Reading mutations in a nanobody against a Larkinella HEPN domain protein

The target is a HEPN domain-containing protein from Larkinella, possibly just one domain of it. The site combines a helical face, the loop and strand that follow it, and the end of the chain.

Target sequence: MFESIRSYFRLNRLAKAIYEAQQNQYPTFVQAAQACHKLIRKTRKDYSIVKHQQDEVYWVVRAKSAKALAQEGHTIL

Starting nanobody: QVQLVESGGALVQPGGSLRLSCAASGFTFGVALMRWYRQAPGKEREWVAGMLSLDGSTSYEDSVKGRFTISRDDARNTVYLQMNSLKPEDTAVYYCNVQSRSRYWGQGTQVTVSS

All structures and binding outcomes here come from computation, not experiment. Residues are numbered sequentially along each chain, not by an antibody scheme. Each step mutates the working design, the best nanobody so far, and is compared with it. CDR1, CDR2 and CDR3 are the nanobody's binding loops.

Problem 1. In CDR1, Val31 rests on target Phe29 and Val30, while Arg35 forms a salt bridge with target Asp46 and a hydrogen bond to the Tyr47 backbone. CDR3's Arg101 grazes target Phe29 and Leu77. What does V31Y+R35W+R101F do?

Solution. The combination is predicted to be very harmful, and the model cannot place it reliably. Tryptophan cannot replace arginine's charge pairing, a plausible cause, though the other mutations may contribute.

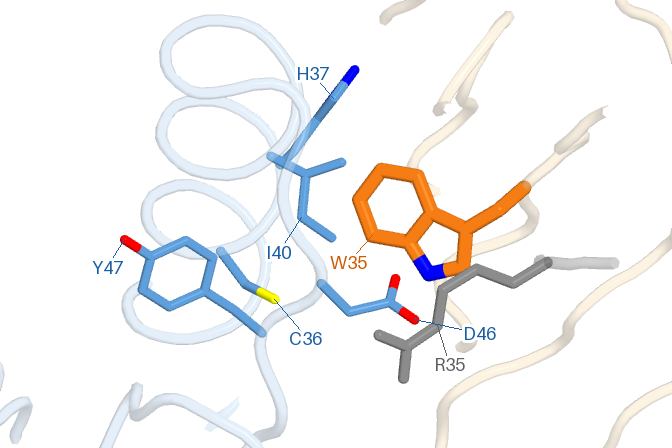
R35W near target Asp46 and Tyr47, with the old side chain gray, the new one orange and target residues blue. Throughout, dashed lines are the polar contacts of just the one model drawn; a bond that most other predictions lack is treated as absent in the text.

Problem 2. In CDR2, Leu52 lies against target Ala33, Gln34 and His37, Ser57 hydrogen bonds to His37, and Ser59 touches target Arg41. How does L52E+S57N+S59L fare?

Solution. It is a much poorer predicted binder, with no dependable pose. Burying a charge at 52 or disturbing Ser57's hydrogen bonds could each be costly.

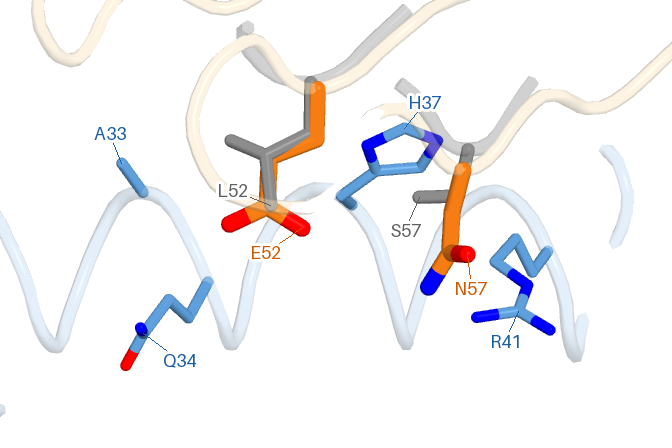
L52E and S57N beside target Ala33, Gln34, His37 and Arg41.

Problem 3. Val31 covers target Phe29 and Val30, and CDR2's Leu54 meets target Gln34. CDR3's Gln99 contacts target Ile49 and Leu77, hydrogen bonding to the latter's backbone. What follows from V31I+L54A+Q99E?

Solution. By the model, this variant is far less likely to bind, and its position is uncertain. Glutamate may be unwelcome among hydrophobic neighbors, but its effect is not isolated.

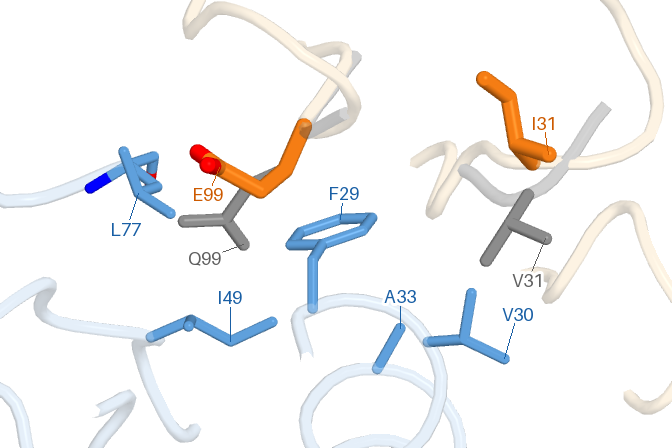
Q99E and V31I overlaid on the earlier pose, near target Phe29, Val30, Ile49 and Leu77.

Problem 4. Leu52 sits against target Ala33, Gln34 and His37. What happens with L52I alone?

Solution. The mutation is predicted to be harmful and leaves no trustworthy pose. Isoleucine branches closer to the backbone, which may fit poorly in these surroundings.

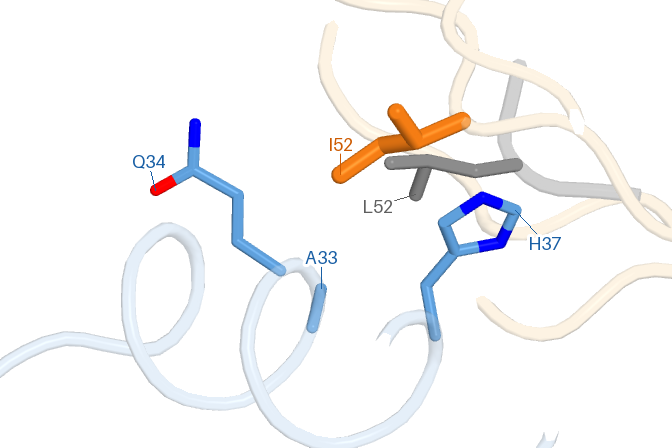
L52I beside target Ala33, Gln34 and His37.

Problem 5. Leu54's only partner is target Gln34. What is the effect of L54N?

Solution. It is predicted to be harmless but brings no gain, so the working design stays. Asn54 only brushes Gln34, suggesting that hydrophobic packing here is dispensable.

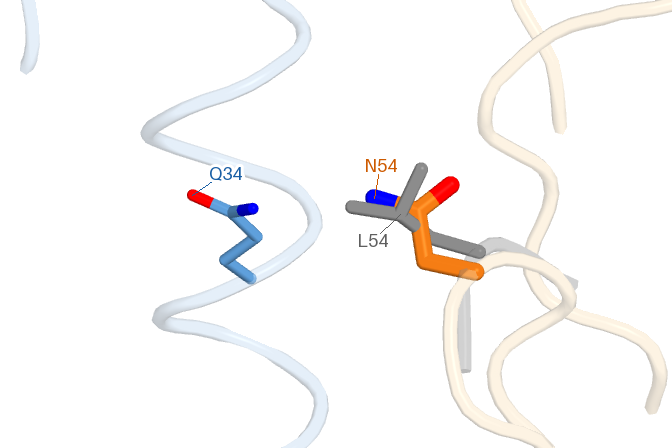
L54N next to target Gln34.

Problem 6. CDR1's Leu33 contacts target Cys36 and His37, Arg35 holds target Asp46 and Tyr47, and Arg101 skims target Phe29 and Leu77. How does L33D+R35A+R101K compare?

Solution. A far poorer predicted binder results, without a settled pose. Removing the salt bridge while adding a negative charge nearby probably suits the acidic Asp46 badly.

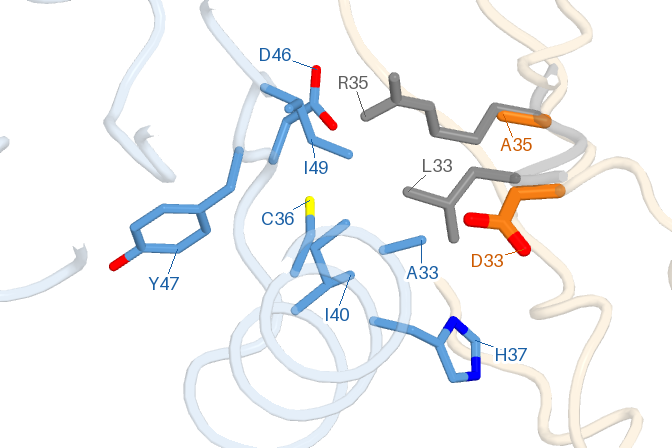
L33D and R35A overlaid on the earlier pose, near target Cys36, His37, Asp46 and Tyr47.

Problem 7. Leu52 meets the target helix around His37, Gln99 touches target Ile49 and Leu77, and CDR3's Arg103 lies on target Ile76 and Leu77. What does L52Y+Q99I+R103E do?

Solution. The model finds it less likely to bind and gives no reliable placement. Added bulk, a lost hydrogen bond and a charge reversal arrive together, so none can be singled out.

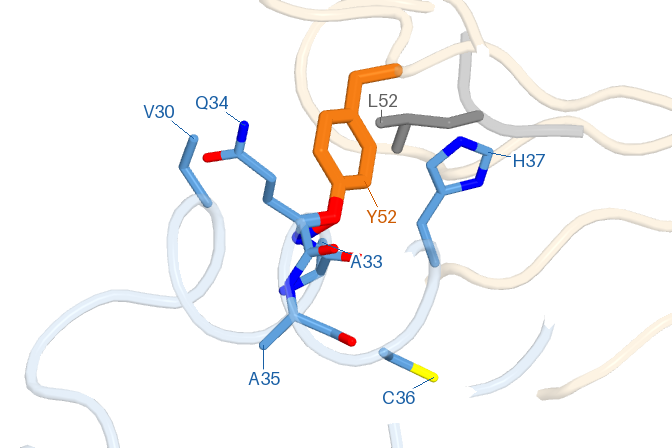
L52Y against target Ala33, Gln34 and His37.

Problem 8. Ser59 leans on target Arg41. What comes of S59M?

Solution. This mutation is predicted to be harmful, and the pose becomes doubtful. Methionine adds length but loses the hydroxyl, perhaps a poor trade beside charged target residues.

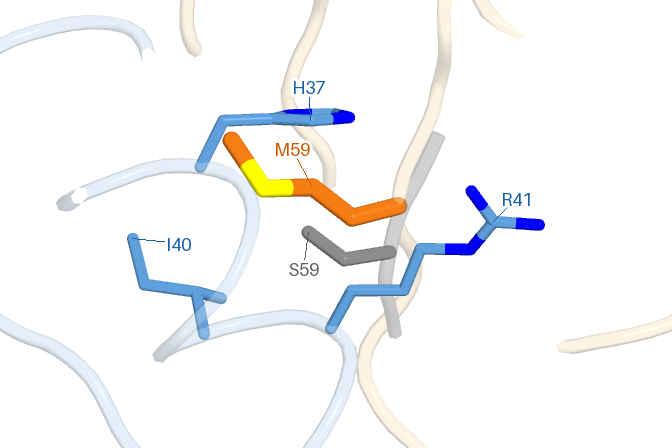
S59M near target His37, Ile40 and Arg41.

Problem 9. Leu54 rests on target Gln34. How does L54A fare by itself?

Solution. The variant is a poorer predicted binder with no firm pose. Since asparagine is tolerated while hardly touching Gln34, lost contact alone does not explain this.

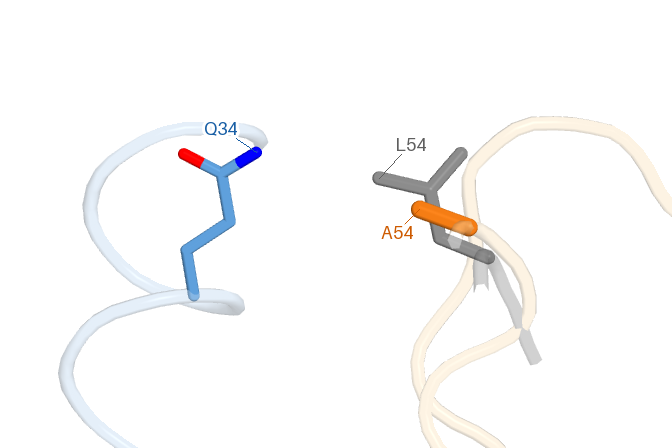
L54A next to target Gln34.

Problem 10. Leu33 touches target Cys36 and His37, Ser59 touches target Arg41, and CDR3's Ser100 just reaches target Phe29 and Leu77. What about L33V+S59N+S100Y?

Solution. Together they are predicted to be strongly harmful, with no credible placement. Valine might leave a gap, or tyrosine might crowd CDR3.

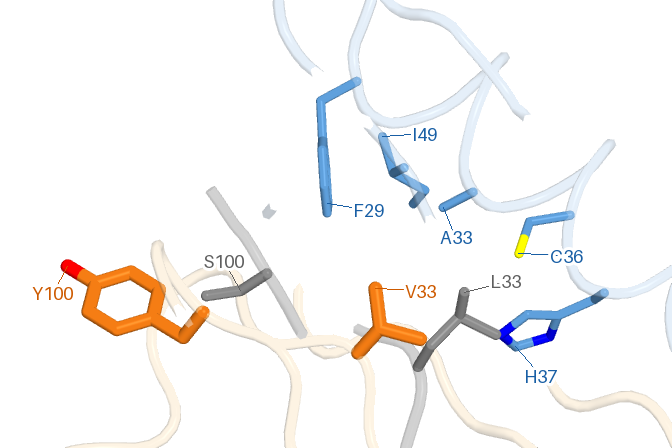
L33V and S100Y near target Phe29, Cys36 and His37.

Problem 11. Leu33 lies on target Cys36 and His37. What does L33Y change?

Solution. It is about as likely to bind, by the model, and is not kept. Tyr33 hydrogen bonds to target His37 and packs against it and Ile40. However, Leu54 leaves target Gln34 and Ser57 loses its backbone bond to His37, so gains and losses seem to cancel.

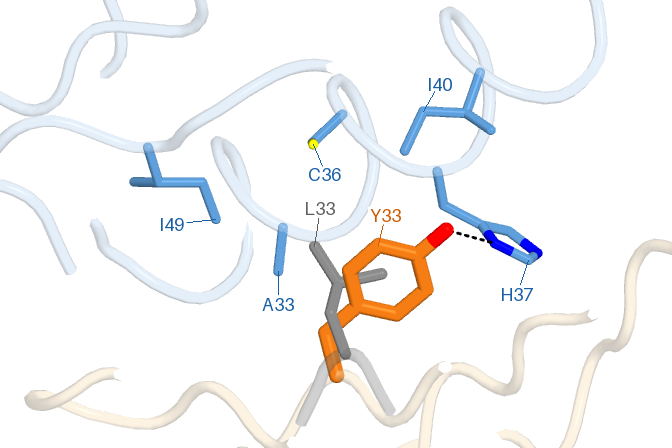
L33Y beside target Cys36, His37 and Ile40.

Problem 12. CDR2's Thr58 hydrogen bonds through its backbone to target Arg41. What is the effect of T58I?

Solution. The result is a poorer predicted binder whose pose is unclear. Isoleucine retains the same backbone atoms, so this contact offers no direct explanation.

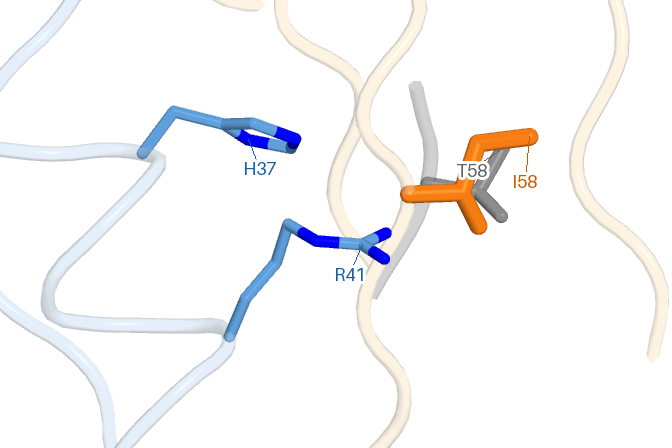
T58I overlaid on the earlier pose, near target His37 and Arg41.

Problem 13. Arg101 has only glancing contact with target Phe29 and Leu77. How does R101W do?

Solution. Tryptophan is predicted to be harmful, leaving the placement unresolved. A rigid ring may fit this edge less readily than a flexible, charged chain.

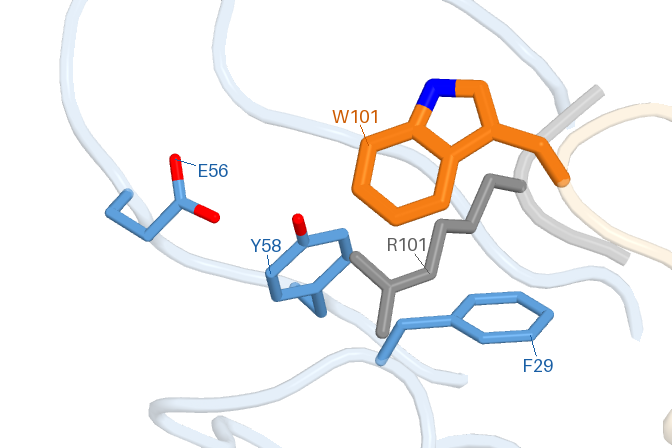
R101W near target Phe29, Glu56 and Tyr58.

Problem 14. Ser100 likewise grazes target Phe29 and Leu77. What follows from S100R?

Solution. By the model, the variant is less likely to bind and lacks a convincing pose. Step 10 also enlarges this residue, so the loop may prefer a small side chain here.

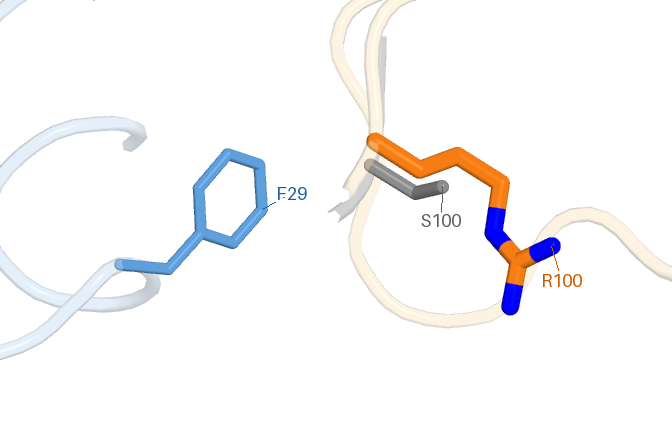
S100R near target Phe29.

Problem 15. Leu54 contacts target Gln34. What happens with L54Y?

Solution. This is a poorer predicted binder, and its placement is unreliable. With alanine also unfavorable and asparagine neutral, intermediate size may suit the starting pose.

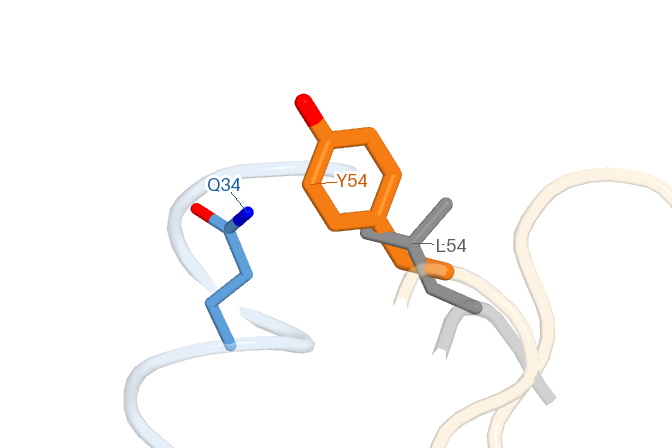
L54Y next to target Gln34.

Problem 16. Leu52 lies against target Ala33, Gln34 and His37, Leu54 against Gln34, and Ser59 against Arg41. What does L52V+L54F+S59Y do?

Solution. It is a much better predicted binder and becomes the working design. The pose shifts. Tyr59 spreads across target Ile40, Arg44, Lys45 and Asp46, hydrogen bonding to Asp46. Val52 meets target His37 and Ile40, while Phe54 has no steady partner.

Elsewhere, Leu33 trades target Cys36 for Ile40. Framework Tyr37 lets go of target Asp46 as Arg35 packs against it, and framework Glu44 gains a salt bridge with target Lys67. Tyrosine's ring and hydroxyl plausibly suit this mixed hydrophobic and charged patch, but no variant separates the three mutations.

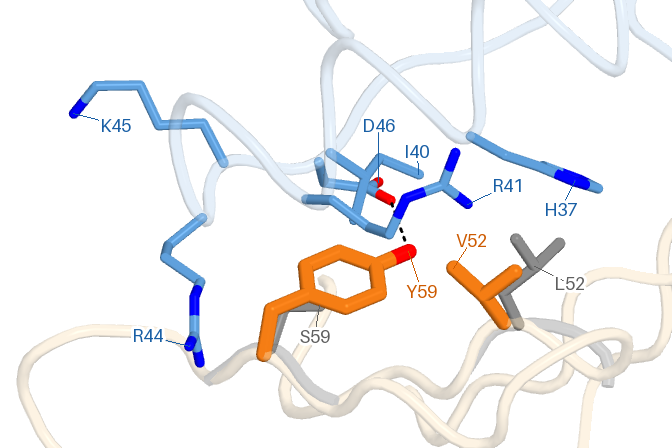
S59Y and L52V near target His37, Ile40, Arg44 and Asp46, with the old binder overlaid on the new pose.

Problem 17. Val52 now touches target His37 and Ile40. How does V52I fare?

Solution. The mutation is predicted to be helpful and is carried forward. Ile52 keeps both contacts and also reaches target Arg41, probably filling space with its extra carbon. The same residue is unfavorable in step 4, so its value appears to depend on the shifted pose and its new neighbors.

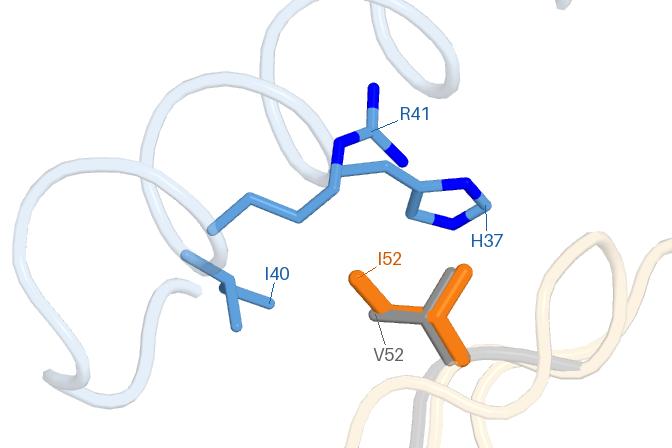
V52I against target His37, Ile40 and Arg41.

Problem 18. Gln99 lies against target Ile49 and Leu77, without its starting hydrogen bond. What comes of Q99M?

Solution. The model rates this variant more likely to bind, and it becomes the working design. Met99 keeps both partners and adds target Ser48, while CDR1's Ala32 gains a backbone hydrogen bond to target His37. A flexible, nonpolar chain probably matches this hydrophobic patch better than an amide.

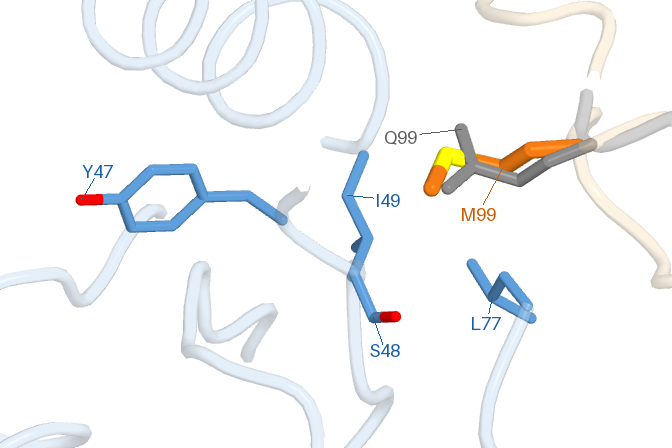
Q99M beside target Ser48, Ile49 and Leu77.

Problem 19. Met99 contacts target Ser48, Ile49 and Leu77, Ser100 skims target Phe29 and Leu77, and Arg101 now rests on Phe29. What does M99I+S100Y+R101L do?

Solution. The set is predicted to be very harmful, gives no dependable pose and is dropped. Branching at 99, bulk at 100 or lost charge at 101 could each be responsible.

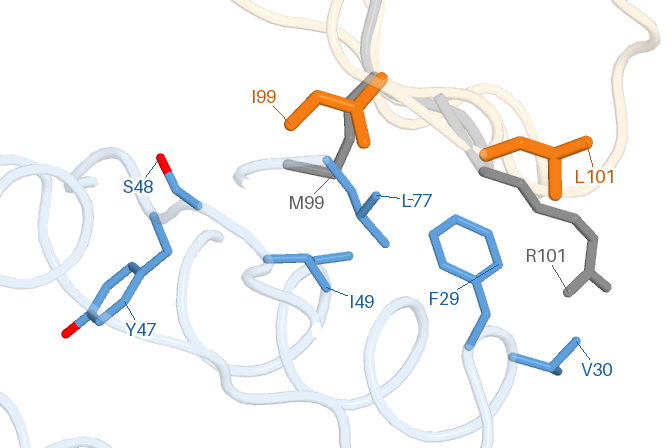
M99I and R101L near target Phe29, Ser48, Ile49 and Leu77.

The best design overall comes from step 18. It carries L52I+L54F+S59Y+Q99M relative to the start and is a far better predicted binder, with a confidently modelled interface.

Final nanobody: QVQLVESGGALVQPGGSLRLSCAASGFTFGVALMRWYRQAPGKEREWVAGMISFDGSTYYEDSVKGRFTISRDDARNTVYLQMNSLKPEDTAVYYCNVMSRSRYWGQGTQVTVSS

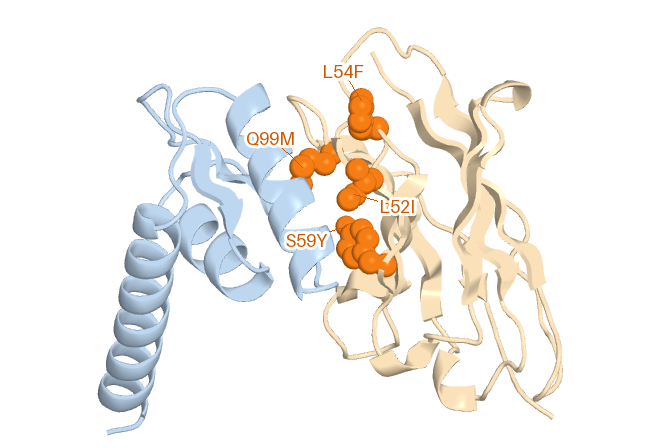
The final complex, with the target pale blue, the binder pale orange and side chains that differ from the start as orange spheres.

The predictions favor a binder that covers target His37, Ile40 and Arg41 with medium-sized hydrophobic side chains, here Leu33 and Ile52, and surrounds target Asp46 with Arg35, framework Trp47 and Tyr59. That suggests a positive charge at 35 and an aromatic ring with a hydroxyl at 59. The patch at target Ile49 and Leu77 favors unbranched Met99, flanked by Arg101 on target Phe29 and Arg103 on target Ile76 and Leu77. Binder Asp55 and Glu44 add salt bridges to target Arg41 and Lys67, respectively, though neither is tested by mutation.

The predictions argue against large residues at 100, tryptophan at 101, isoleucine at 58 and methionine at 59, at least in the starting pose. Replacing Arg35 or placing acids at 33, 52, 99 or 103 also looks unfavorable, but only on evidence from combined mutations. As position 52 shows, a side chain's predicted value can reverse when its surroundings change.